Client: The target is a GntR-family DNA-binding transcriptional regulator from Actinomycetes.

Target sequence: MAGRRRIDPPSLVQLAAQELRRMILAGELAPGERLIEERLTEELGISRPPLREAMRTLQHEGLVEITPRRGASVTRLADSDVVEILTLRSALERLAVEMGIPVTDPARLARCRSALAEMERCAERADRAQLVERGYEFHRAIVGLADHRRLEGIYDSLHQQLLWCMAMNLHTREHYYEDLATHVARHRDLLDLIEAGDPGAVLDALANHGERSFTHGFQQPQQEPATATGTAATDTTATTAPDAPDAVSR

Starting minibinder: SAIEEALEYEKKHKKKLEKKLKYYQKALKDVLDAGDEDAEEEIEELEAIIQFYKNLIEIIDKSIEKLENQ

Here is the predicted structure of the unmutated complex.
């Protein structure tokens, strides 16, 4: 086997981080939920040191918060944070579309097609965590159409924050608007427009996809009696932003 | 079949979420029964977690119903 390099297996820390990330994206660990080491070590079949390192990895990614006295918990993003992340994503994707469509390099289109095919498989299996990951890859492939290294680098810096926003957006959209098949069909429609080569049509499609997903996060009423003194209960809904022209699911 | 595999996945997923929901409902009940005056933040956190799992179970139930009707 001359010349073949051995592929090192993922470390135990990497495997733990991957599984914790999957649990978060699948909703098996809720926003704000404390990460109880005793339970997670038993559930994951690992000791505390690699688990703590995995949680530090997720902290650097923005998925976990660690405080000295309270320990680790799943991040809860404010609605304003989600709006900032998604509007920034929208600006970067729009620039990529303006620069990259019509697409002249077939390999860039092939990446978009491959990512969409993976999304279709994940939706058929109801694998929401993988659907979020493959949905990110689809949007990342759109960014790649521009062949603009600095744009790609900036987009990549948002990766884990985008995954978190996209998981919450998928949850909200499935709750109020669409099933998984419809979610993927909207991405299929976007790919068809990219292949047709009209950047204006793609920009219009991107602009029209996000608004409803975030409206429910902002439309839920706070508890205020109209005429009586009462104890207002603050209900924290899933973190969603007002619809930007680009939805995470698009 | 792909439908049967998705249905098995959803039912397994729902069971995990139901276990989480029951755990946090018990945790909330225990906190309320303890009557600790300083528990307001913990109660709010537990209520948010419970609502998250309720919502996700509703999503999974709709998905199961749709799969069963195909």
């Amino acid at each position: 086997m001359a010349g073949r390099r051995r592929i090192d297996p993922p470390s135990l820390v990497q495997l733990a981080a991957q599984e914790l990330r999957r649990m978060i994206l699948a909703g098996e660990l809720a926003p704000g939920e404390r990460l109880i080491e005793e339970r997670l070590t038993e559930e994951l079949g690992i000791s505390r040191p690699p688990l703590r390192e995995a949680m530090r990895t997720l902290q650097h990614e923005g998925l976990v918060e660690i405080t000295p006295r309270r320990g680790a918990s799943v991040t809860r993003l404010a609605d304003s944070d989600v709006v900032e992340i998604l509007t920034l994503r929208s600006a970067l994707e729009r620039l990529a579309v303006e620069m990259g469509i019509p697409v002249t390099d077939p390999a860039r289109l092939a990446r978009c097609r491959s990512a969409l095919a993976e999304m279709e498989r994940c939706a058929e299996r109801a694998d929401r965590a993988q659907l979020v990951e493959r949905g990110y890859e689809f949007h990342r492939a759109i960014v790649g159409l521009a062949d603009h290294r600095r744009l790609e680098g900036i987009y990549d810096s948002l990766h884990q924050q985008l995954l978190w926003c996209m998981a919450m957006n998928l949850h909200t959209r499935e709750h109020y608007y669409e099933d998984l098949a419809t979610h993927v069909a909207r991405h299929r429609d976007l790919l068809d427009l990219i292949e047709a080569g009209d950047p204006g049509a793609v920009l219009d499609a991107l602009a029209n996809h996000g608004e409803r997903s975030f409206t429910h996060g902002f439309q839920q009423p706070q508890q205020e009696p109209a005429t009586a003194t009462g104890t207002a209960a603050t209900d924290t809904t899933a973190t969603t932003a007002p619809d930007a022209p680009d939805a995470v699911s698009r | 079949s792909a439908i049967e595999e998705a249905l098995e996945y959803e039912k397994k997923h729902k069971k995990k979420l139901e276990k989480k929901l029951k755990y946090y409902q018990k945790a909330l009940k225990d906190v309320l029964d303890a009557g600790d005056e300083d528990a307001e933040e913990e109660i709010e956190e537990l209520e948010a977690i419970i609502q998250f799992y309720k919502n996700l179970i509703e999503i999974i139930d709709k998905s199961i119903e749709k799969l069963e009707n195909q």

Consultant: Every structure and binding change here comes from computer modelling, not measurement.

Client: Binder Ala6 rests against target Arg125, and Ile60 grazes target Arg128. Tell me what p.Ala6Ser with p.Ile60Phe does to predicted affinity.

Consultant: Lowers it, so the starting design remains the incumbent. Phe60 settles against Arg128, but Ser6 only brushes the target, and binder Tyr9 and His13 lose contacts. Weaker anchoring of the first helix may outweigh the gain.

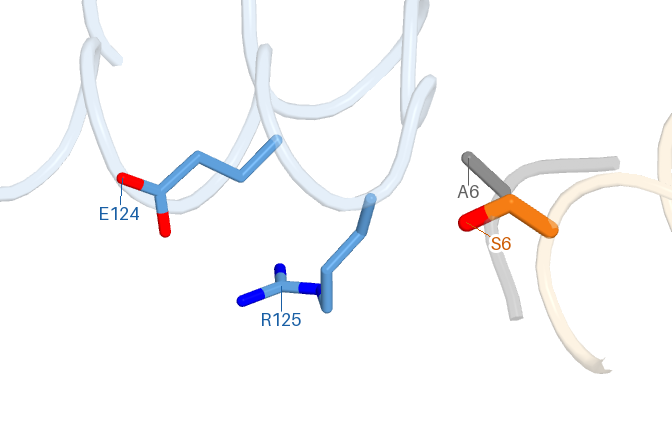
The p.Ala6Ser substitution beside target Glu124 and Arg125, with the old side chain gray, the new orange and target residues blue. Only one of the repeated predictions is pictured each time, with dashes for its possible hydrogen bonds; the text goes by what most predictions agree on, which may be fewer bonds.

Client: Binder Lys20 bonds to target Glu28 and Glu33. Phe52 covers the target's Gly27, Ala30, Pro31, Met168 and His171, with Leu56 sharing Gly27 and His171. Before I order p.Lys20Ile, p.Phe52Asp and p.Leu56Val together, do they hurt binding?

Consultant: Yes, predicted binding suffers badly, and no reliable complex emerges. Removing a salt bridge while putting charge on a largely nonpolar patch could explain it.

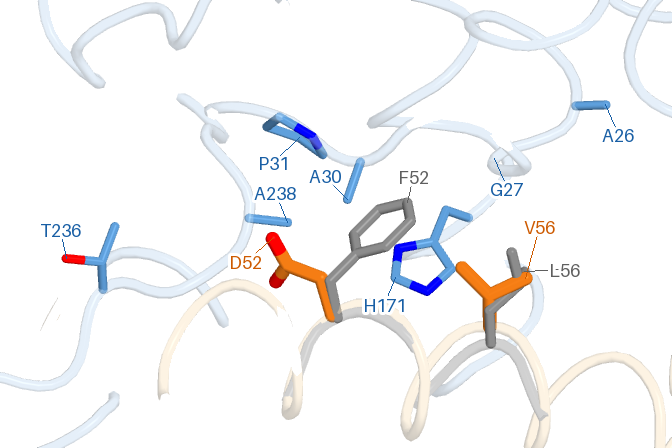
The p.Phe52Asp and p.Leu56Val substitutions overlaid on the earlier pose, near target Gly27, Ala30, Pro31 and His171.

Client: Binder Lys62 hydrogen-bonds to target His175's backbone. Would p.Lys62Ile with p.Lys20Gln and p.Phe52Met lose grip?

Consultant: Yes, its predicted grip loosens sharply, again without a trustworthy placement. Methionine is hydrophobic but lacks a flat ring, though either lysine's loss could also be responsible.

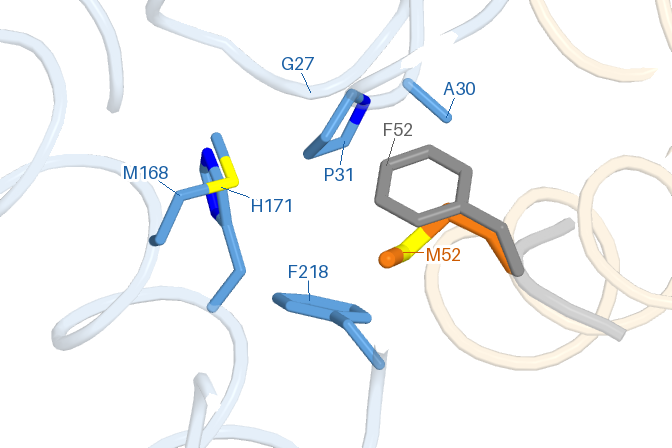
The p.Phe52Met substitution near target Gly27, Ala30, Pro31, Met168 and His171.

Client: Binder Asp30 has no lasting contact, and Ala48 just reaches target Arg76. What do p.Asp30Lys and p.Ala48Gln do to affinity?

Consultant: They raise it in the prediction, and this becomes the incumbent. The longer Gln48 lies against Arg76, while Lys30 stays off the target. That added contact may help, but so might the charge reversal.

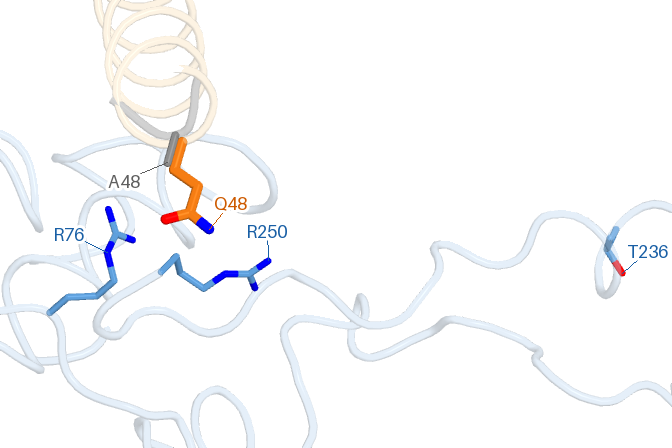
The p.Ala48Gln substitution beside target Arg76.

Client: The incumbent's Glu45 pairs with target Arg70. Before I order p.Glu45Asp with p.Ala6Ser and p.Phe52Ser, is binding hurt?

Consultant: Yes, predicted binding suffers. Asp45 switches to target Arg76 and Ser6 bonds to target Glu124's backbone, but Ser52 only skims Ala30 and Pro31. The new polar links probably cannot replace the ring's coverage.

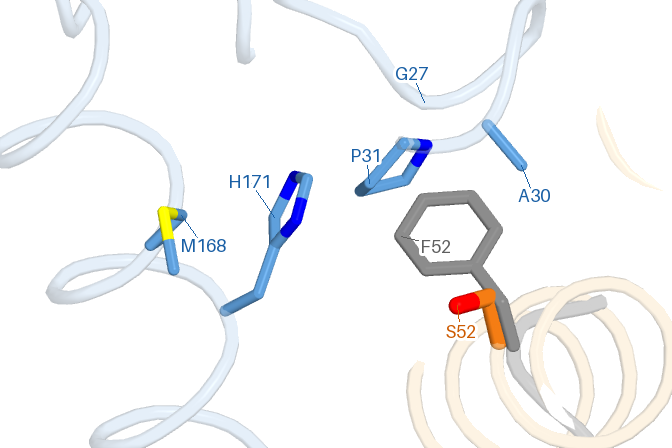
The p.Phe52Ser substitution near target Gly27, Ala30, Pro31, Met168 and His171.

Client: Binder Leu17 brushes target Gly27 and Glu28, and Leu56 sits on Gly27 and His171. Would p.Leu17Asn with p.Leu56Arg lose grip?

Consultant: Yes, the modelled grip loosens. Asn17 hardly reaches the target. Arg56 keeps His171 and bonds to target Ala26's backbone, but gives up Gly27 and approaches target Arg128, which probably repels it.

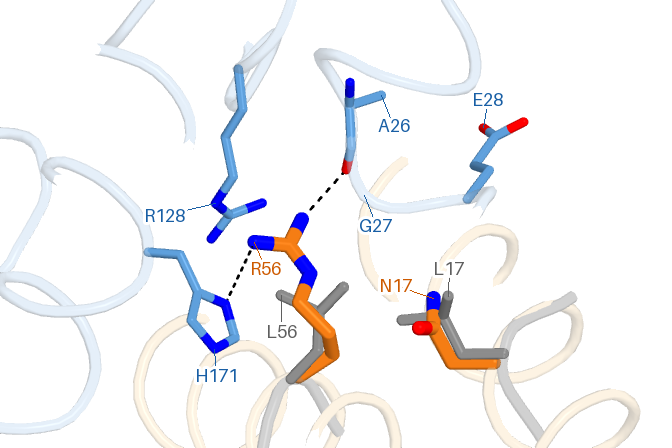
The p.Leu56Arg and p.Leu17Asn substitutions among target Ala26, Gly27, Glu28, Arg128 and His171.

Client: Binder His13 bonds to target Ala26's backbone and leans on Glu28, while Ile60 grazes Arg128. Tell me what p.His13Tyr with p.Ile60Gln does to affinity.

Consultant: Lowers it greatly in the model, and the binder docks differently. Tyr13 bonds to target Glu19 and Arg22, and Gln60 loses touch. The larger ring may not fit the original arrangement.

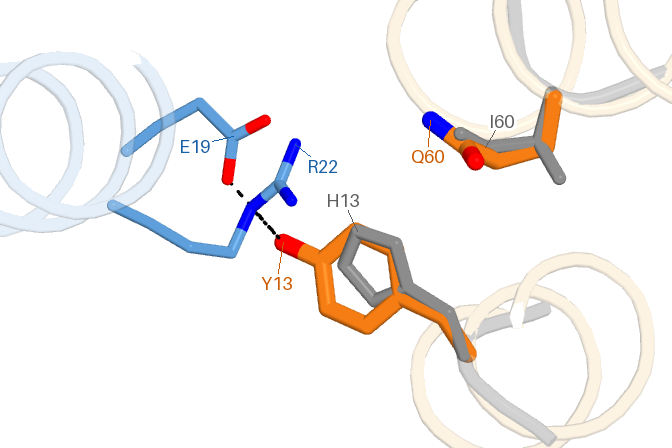
The p.His13Tyr and p.Ile60Gln substitutions, with the old binder overlaid on the new pose, and target Glu19 and Arg22.

Client: Binder Ala2 skims target Glu124, and Glu10 lies against Ala126 while pairing with Arg128. Before I order p.Ala2Arg, p.Glu10Ile and p.Phe52Ile, do they hurt binding?

Consultant: Yes, severely in the prediction, which finds no dependable arrangement. Isoleucine cannot form Glu10's salt bridge, and its branched shape may substitute poorly for Phe52.

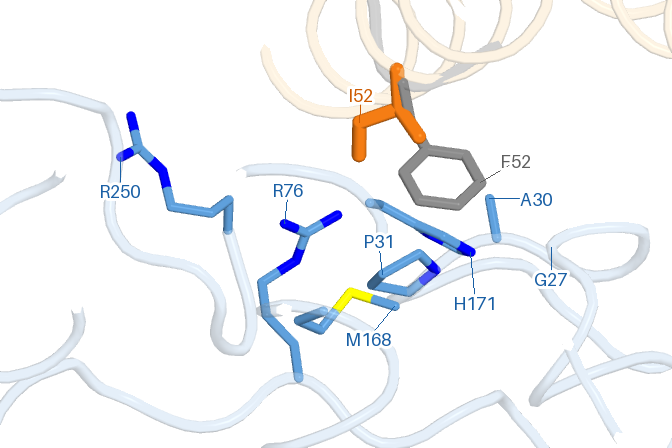
The p.Phe52Ile substitution overlaid on the earlier pose, near target Gly27, Ala30, Pro31, Met168 and His171.

Client: Binder Lys66 forms a salt bridge with target Asp179. Would p.Lys66Tyr, with p.Ala6Lys beside Arg125 and p.Leu17Ser beside Gly27, lose grip?

Consultant: Yes, its expected grip is far looser. Lys6 engages target Arg125 and Ala126, but binder Tyr9 and Glu10 slip off Ala126, and Ser17 and Tyr66 hold nothing. Lysine's length may displace its neighbors just as the Asp179 link disappears.

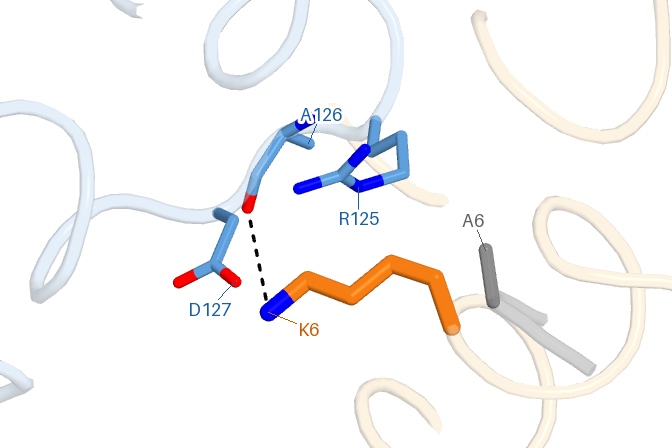
The p.Ala6Lys substitution, with the old binder overlaid on the new pose, near target Arg125, Ala126 and Asp127.

Client: Binder Ile59 nestles against target His171, Glu174 and His175. What does p.Ile59Tyr with p.Lys20Asn and p.Phe52Met do to affinity?

Consultant: Lowers it drastically in the model, leaving the binder's position unresolved. All three replace well-connected residues, so the blame cannot be divided.

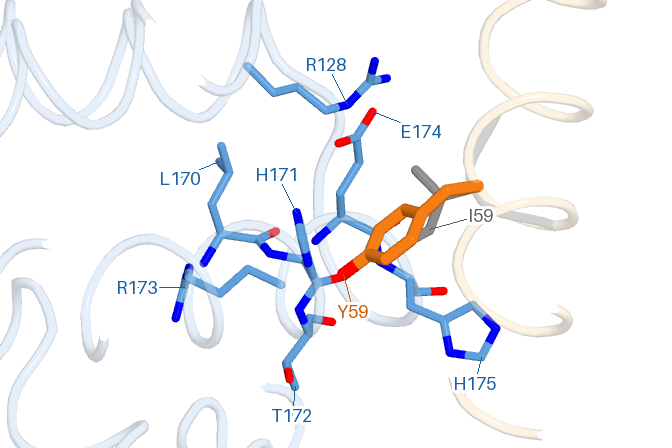
The p.Ile59Tyr substitution overlaid on the earlier pose, near target His171, Glu174 and His175.

Client: Binder Tyr23 lightly touches target Ile36 and Arg39, and Gln48 lies against Arg76. Before I order p.Tyr23Phe with p.Gln48Glu, does it hurt?

Consultant: Yes, predicted binding suffers. Phe23 still skims Arg39, and Glu48 gains a salt bridge with Arg76. The contacts don't readily explain the decline.

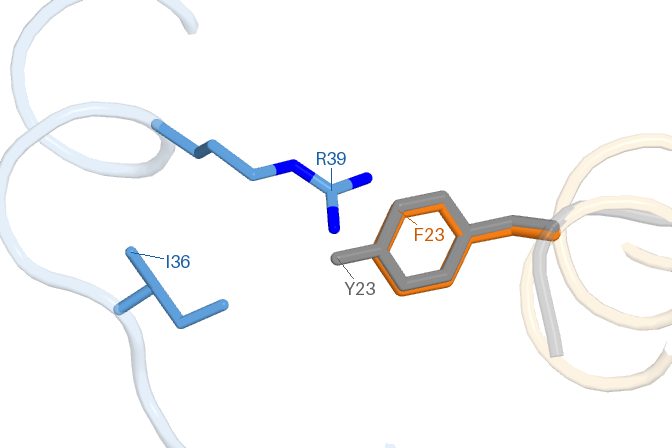
The p.Tyr23Phe substitution near target Ile36 and Arg39.

Client: Would p.Glu45Gln with p.Gln48Ala, changing the partners of target Arg70 and Arg76, lose grip?

Consultant: No, its modelled grip stays about the same, and the incumbent is kept. Gln45 trades its salt bridge for a bond to target Gly32's backbone, while Ala48 scarcely reaches Arg76. Either the changes offset or neither original contact matters much, which tempers any credit for Gln48.

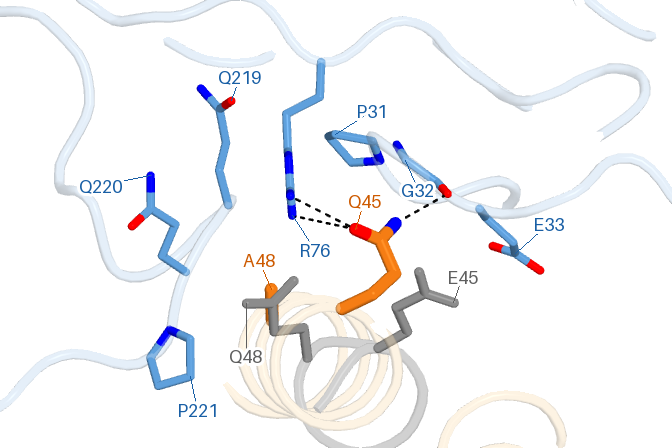
The p.Glu45Gln and p.Gln48Ala substitutions near target Gly32, Glu33 and Arg76.

Client: Binder Tyr9 rests on target Ala126 and Asp127, His13 engages Ala26 and Glu28, and Lys19 has no regular partner. Tell me what p.Tyr9Asn, p.His13Leu and p.Lys19Arg do to affinity.

Consultant: They raise it in the prediction, giving a new incumbent. Asn9 bonds to target Arg125's backbone, Leu13 keeps the Glu28 contact without the Ala26 bond, and Arg19 remains free. Binder Glu5, Lys16 and Tyr53 gain packing against target Arg125, Glu28 and Glu33, respectively. The first helix may seat better, though no substitution is isolated.

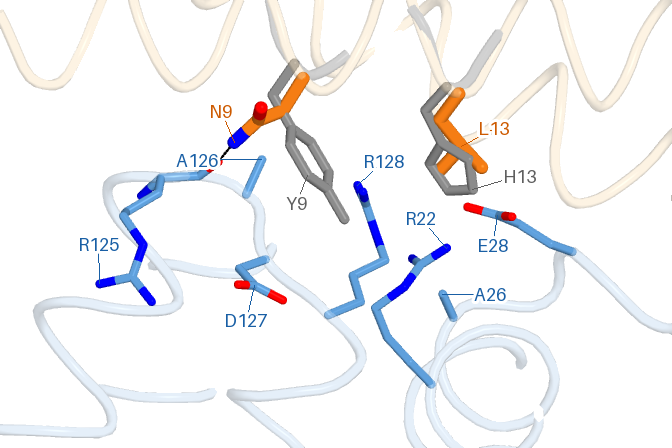
The p.His13Leu and p.Tyr9Asn substitutions near target Ala26, Glu28, Arg125, Ala126 and Asp127.

Client: Binder Glu10 and Lys20 still pair with target Arg128 and Glu33, and Ile59 meets His171, Glu174 and His175. Before I order p.Glu10Ala, p.Lys20Arg and p.Ile59Asp, do they hurt?

Consultant: Yes, predicted binding suffers heavily. The binder moves and releases target Arg125. Ala10 holds nothing, Asp59 retains only His175, and Arg20 swaps Glu33 for target Glu43, close to the positive Arg39. Preserving charge at position 20 apparently need not preserve its partner.

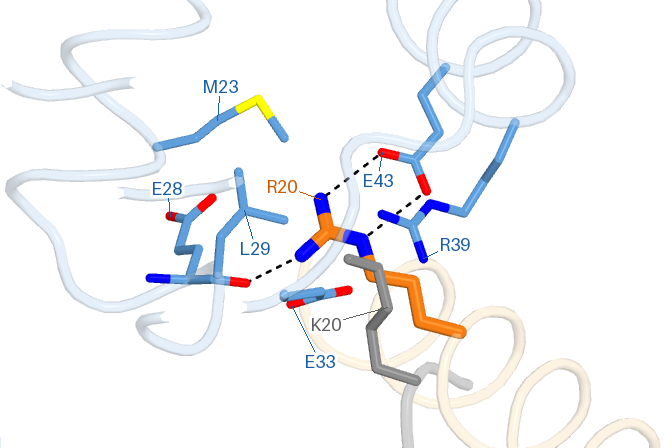
The p.Lys20Arg substitution among target Glu28, Glu33, Arg39 and Glu43.

Client: Would p.Ala6Gly, p.Phe52Gln and p.Lys66Asn lose grip, given the old residues' contacts with target Arg125, the Gly27 patch and Asp179?

Consultant: Yes, the computed grip loosens. Asn66 manages a hydrogen bond to Asp179, but Gly6 and Gln52 make only glancing contacts. Lost packing is a plausible cause, and glycine may also weaken the helix.

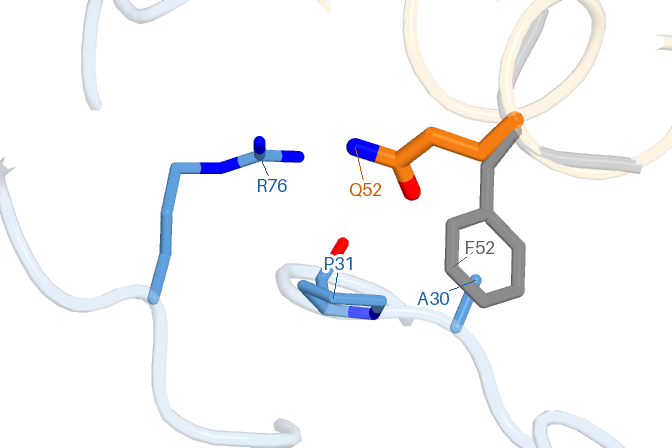
The p.Phe52Gln substitution, with the old binder overlaid on the new pose, near target Ala30, Pro31 and Arg76.

Client: Binder Glu58 hydrogen-bonds to target His175, while Lys20 and Glu45 pair with Glu33 and Arg70. What do p.Lys20Tyr, p.Glu45Trp and p.Glu58Asn do to affinity?

Consultant: They lower it steeply in the model, and the binder slides. Tyr20 bonds to target Arg39 and Glu43, Trp45 meets target Gly32 and Arg34, and Asn58 only brushes His175. The rings find partners, seemingly at the expense of the original fit.

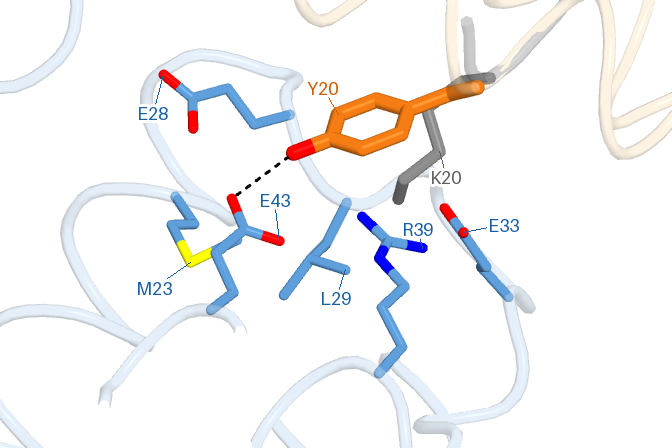
The p.Lys20Tyr substitution among target Glu28, Glu33, Arg39 and Glu43.

Client: Binder Leu56 still covers target Gly27 and His171, while Lys62 now only grazes His175. Before I order p.Leu56Val with p.Lys62Arg, does it hurt?

Consultant: Yes, predicted binding suffers greatly. Arg62 adds bonds to the backbone of target Glu174 and His175, but Val56 loses contact. Valine is probably too short to bridge that central gap.

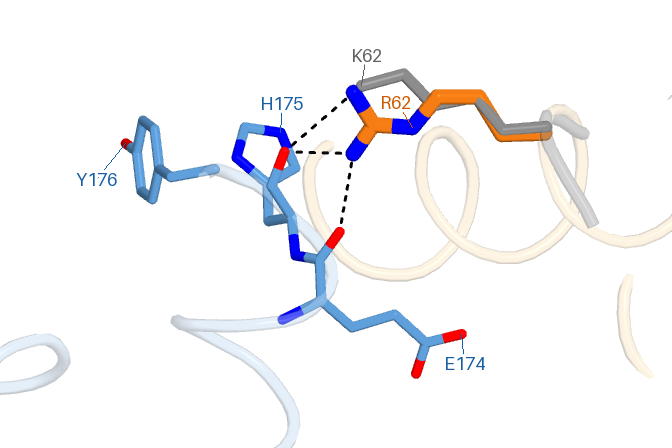
The p.Lys62Arg substitution near target Glu174, His175 and Tyr176.

Client: Binder Glu10 engages target Ala126 and Arg128, Leu13 leans on Glu28, and Glu44 has no stable partner. Would p.Glu10Arg, p.Leu13Phe and p.Glu44Lys lose grip?

Consultant: Yes, its predicted grip is much looser. Phe13 keeps Glu28 and Lys44 stays free, but Arg10 loses the salt bridge, and the binder shifts off target Arg125. Reversing the charge opposite Arg128 may be responsible, perhaps along with the ring's bulk.

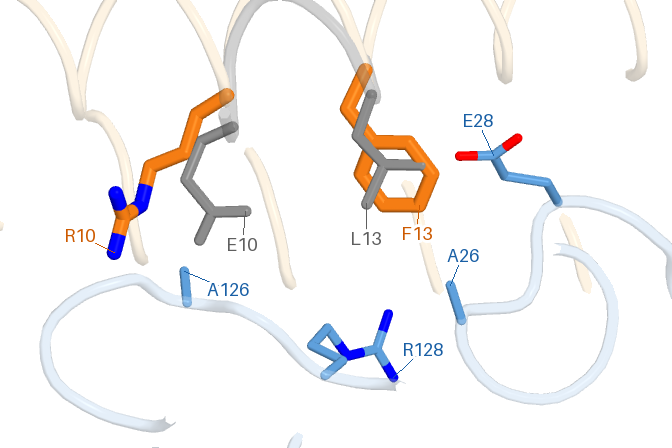
The p.Leu13Phe and p.Glu10Arg substitutions near target Ala26, Glu28, Ala126 and Arg128.

Client: Which design comes out best overall?

Consultant: The one carrying p.Tyr9Asn, p.His13Leu, p.Lys19Arg, p.Asp30Lys and p.Ala48Gln. It is predicted to bind far better than the start, with a confidently modelled interface.

Final sequence: SAIEEALENEKKLKKKLERKLKYYQKALKKVLDAGDEDAEEEIEELEQIIQFYKNLIEIIDKSIEKLENQ

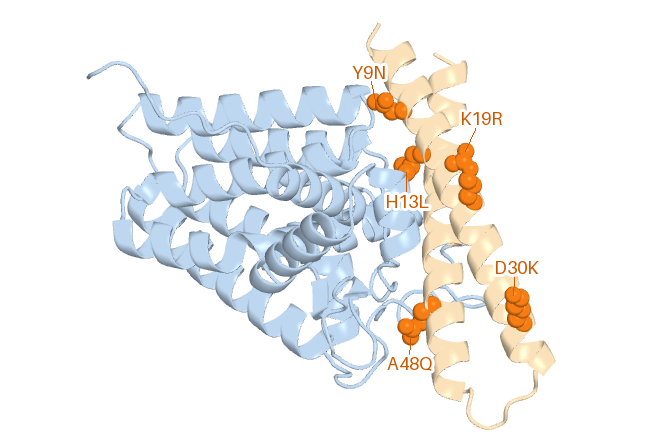
The whole final complex, with the target pale blue, the binder pale orange and side chains differing from the start as orange spheres.

Client: What does this target want from a binder?

Consultant: The predictions favor a hydrophobic center on the second helix: aromatic Phe52 over target Gly27, Ala30 and Pro31, with Leu56 and Ile59 against target His171. Binder Tyr53 and Tyr24, never varied, hydrogen-bond to target Glu33.

Around that center, they favor complementary charges: binder Lys20 opposite target Glu33, Glu10 opposite Arg128 and Lys66 opposite Asp179. On the first helix, small Ala6 and polar Asn9 suit target Arg125, and nonaromatic Leu13 suits target Glu28. Binder positions 45 and 48 look more forgiving.

Avoid replacing Phe52 or Lys20, shortening or charging position 56, removing Glu10's negative charge, or putting a large ring at 13. These lessons are inferred from grouped substitutions, but new peripheral bonds repeatedly fail to make up for lost central contacts in the predictions.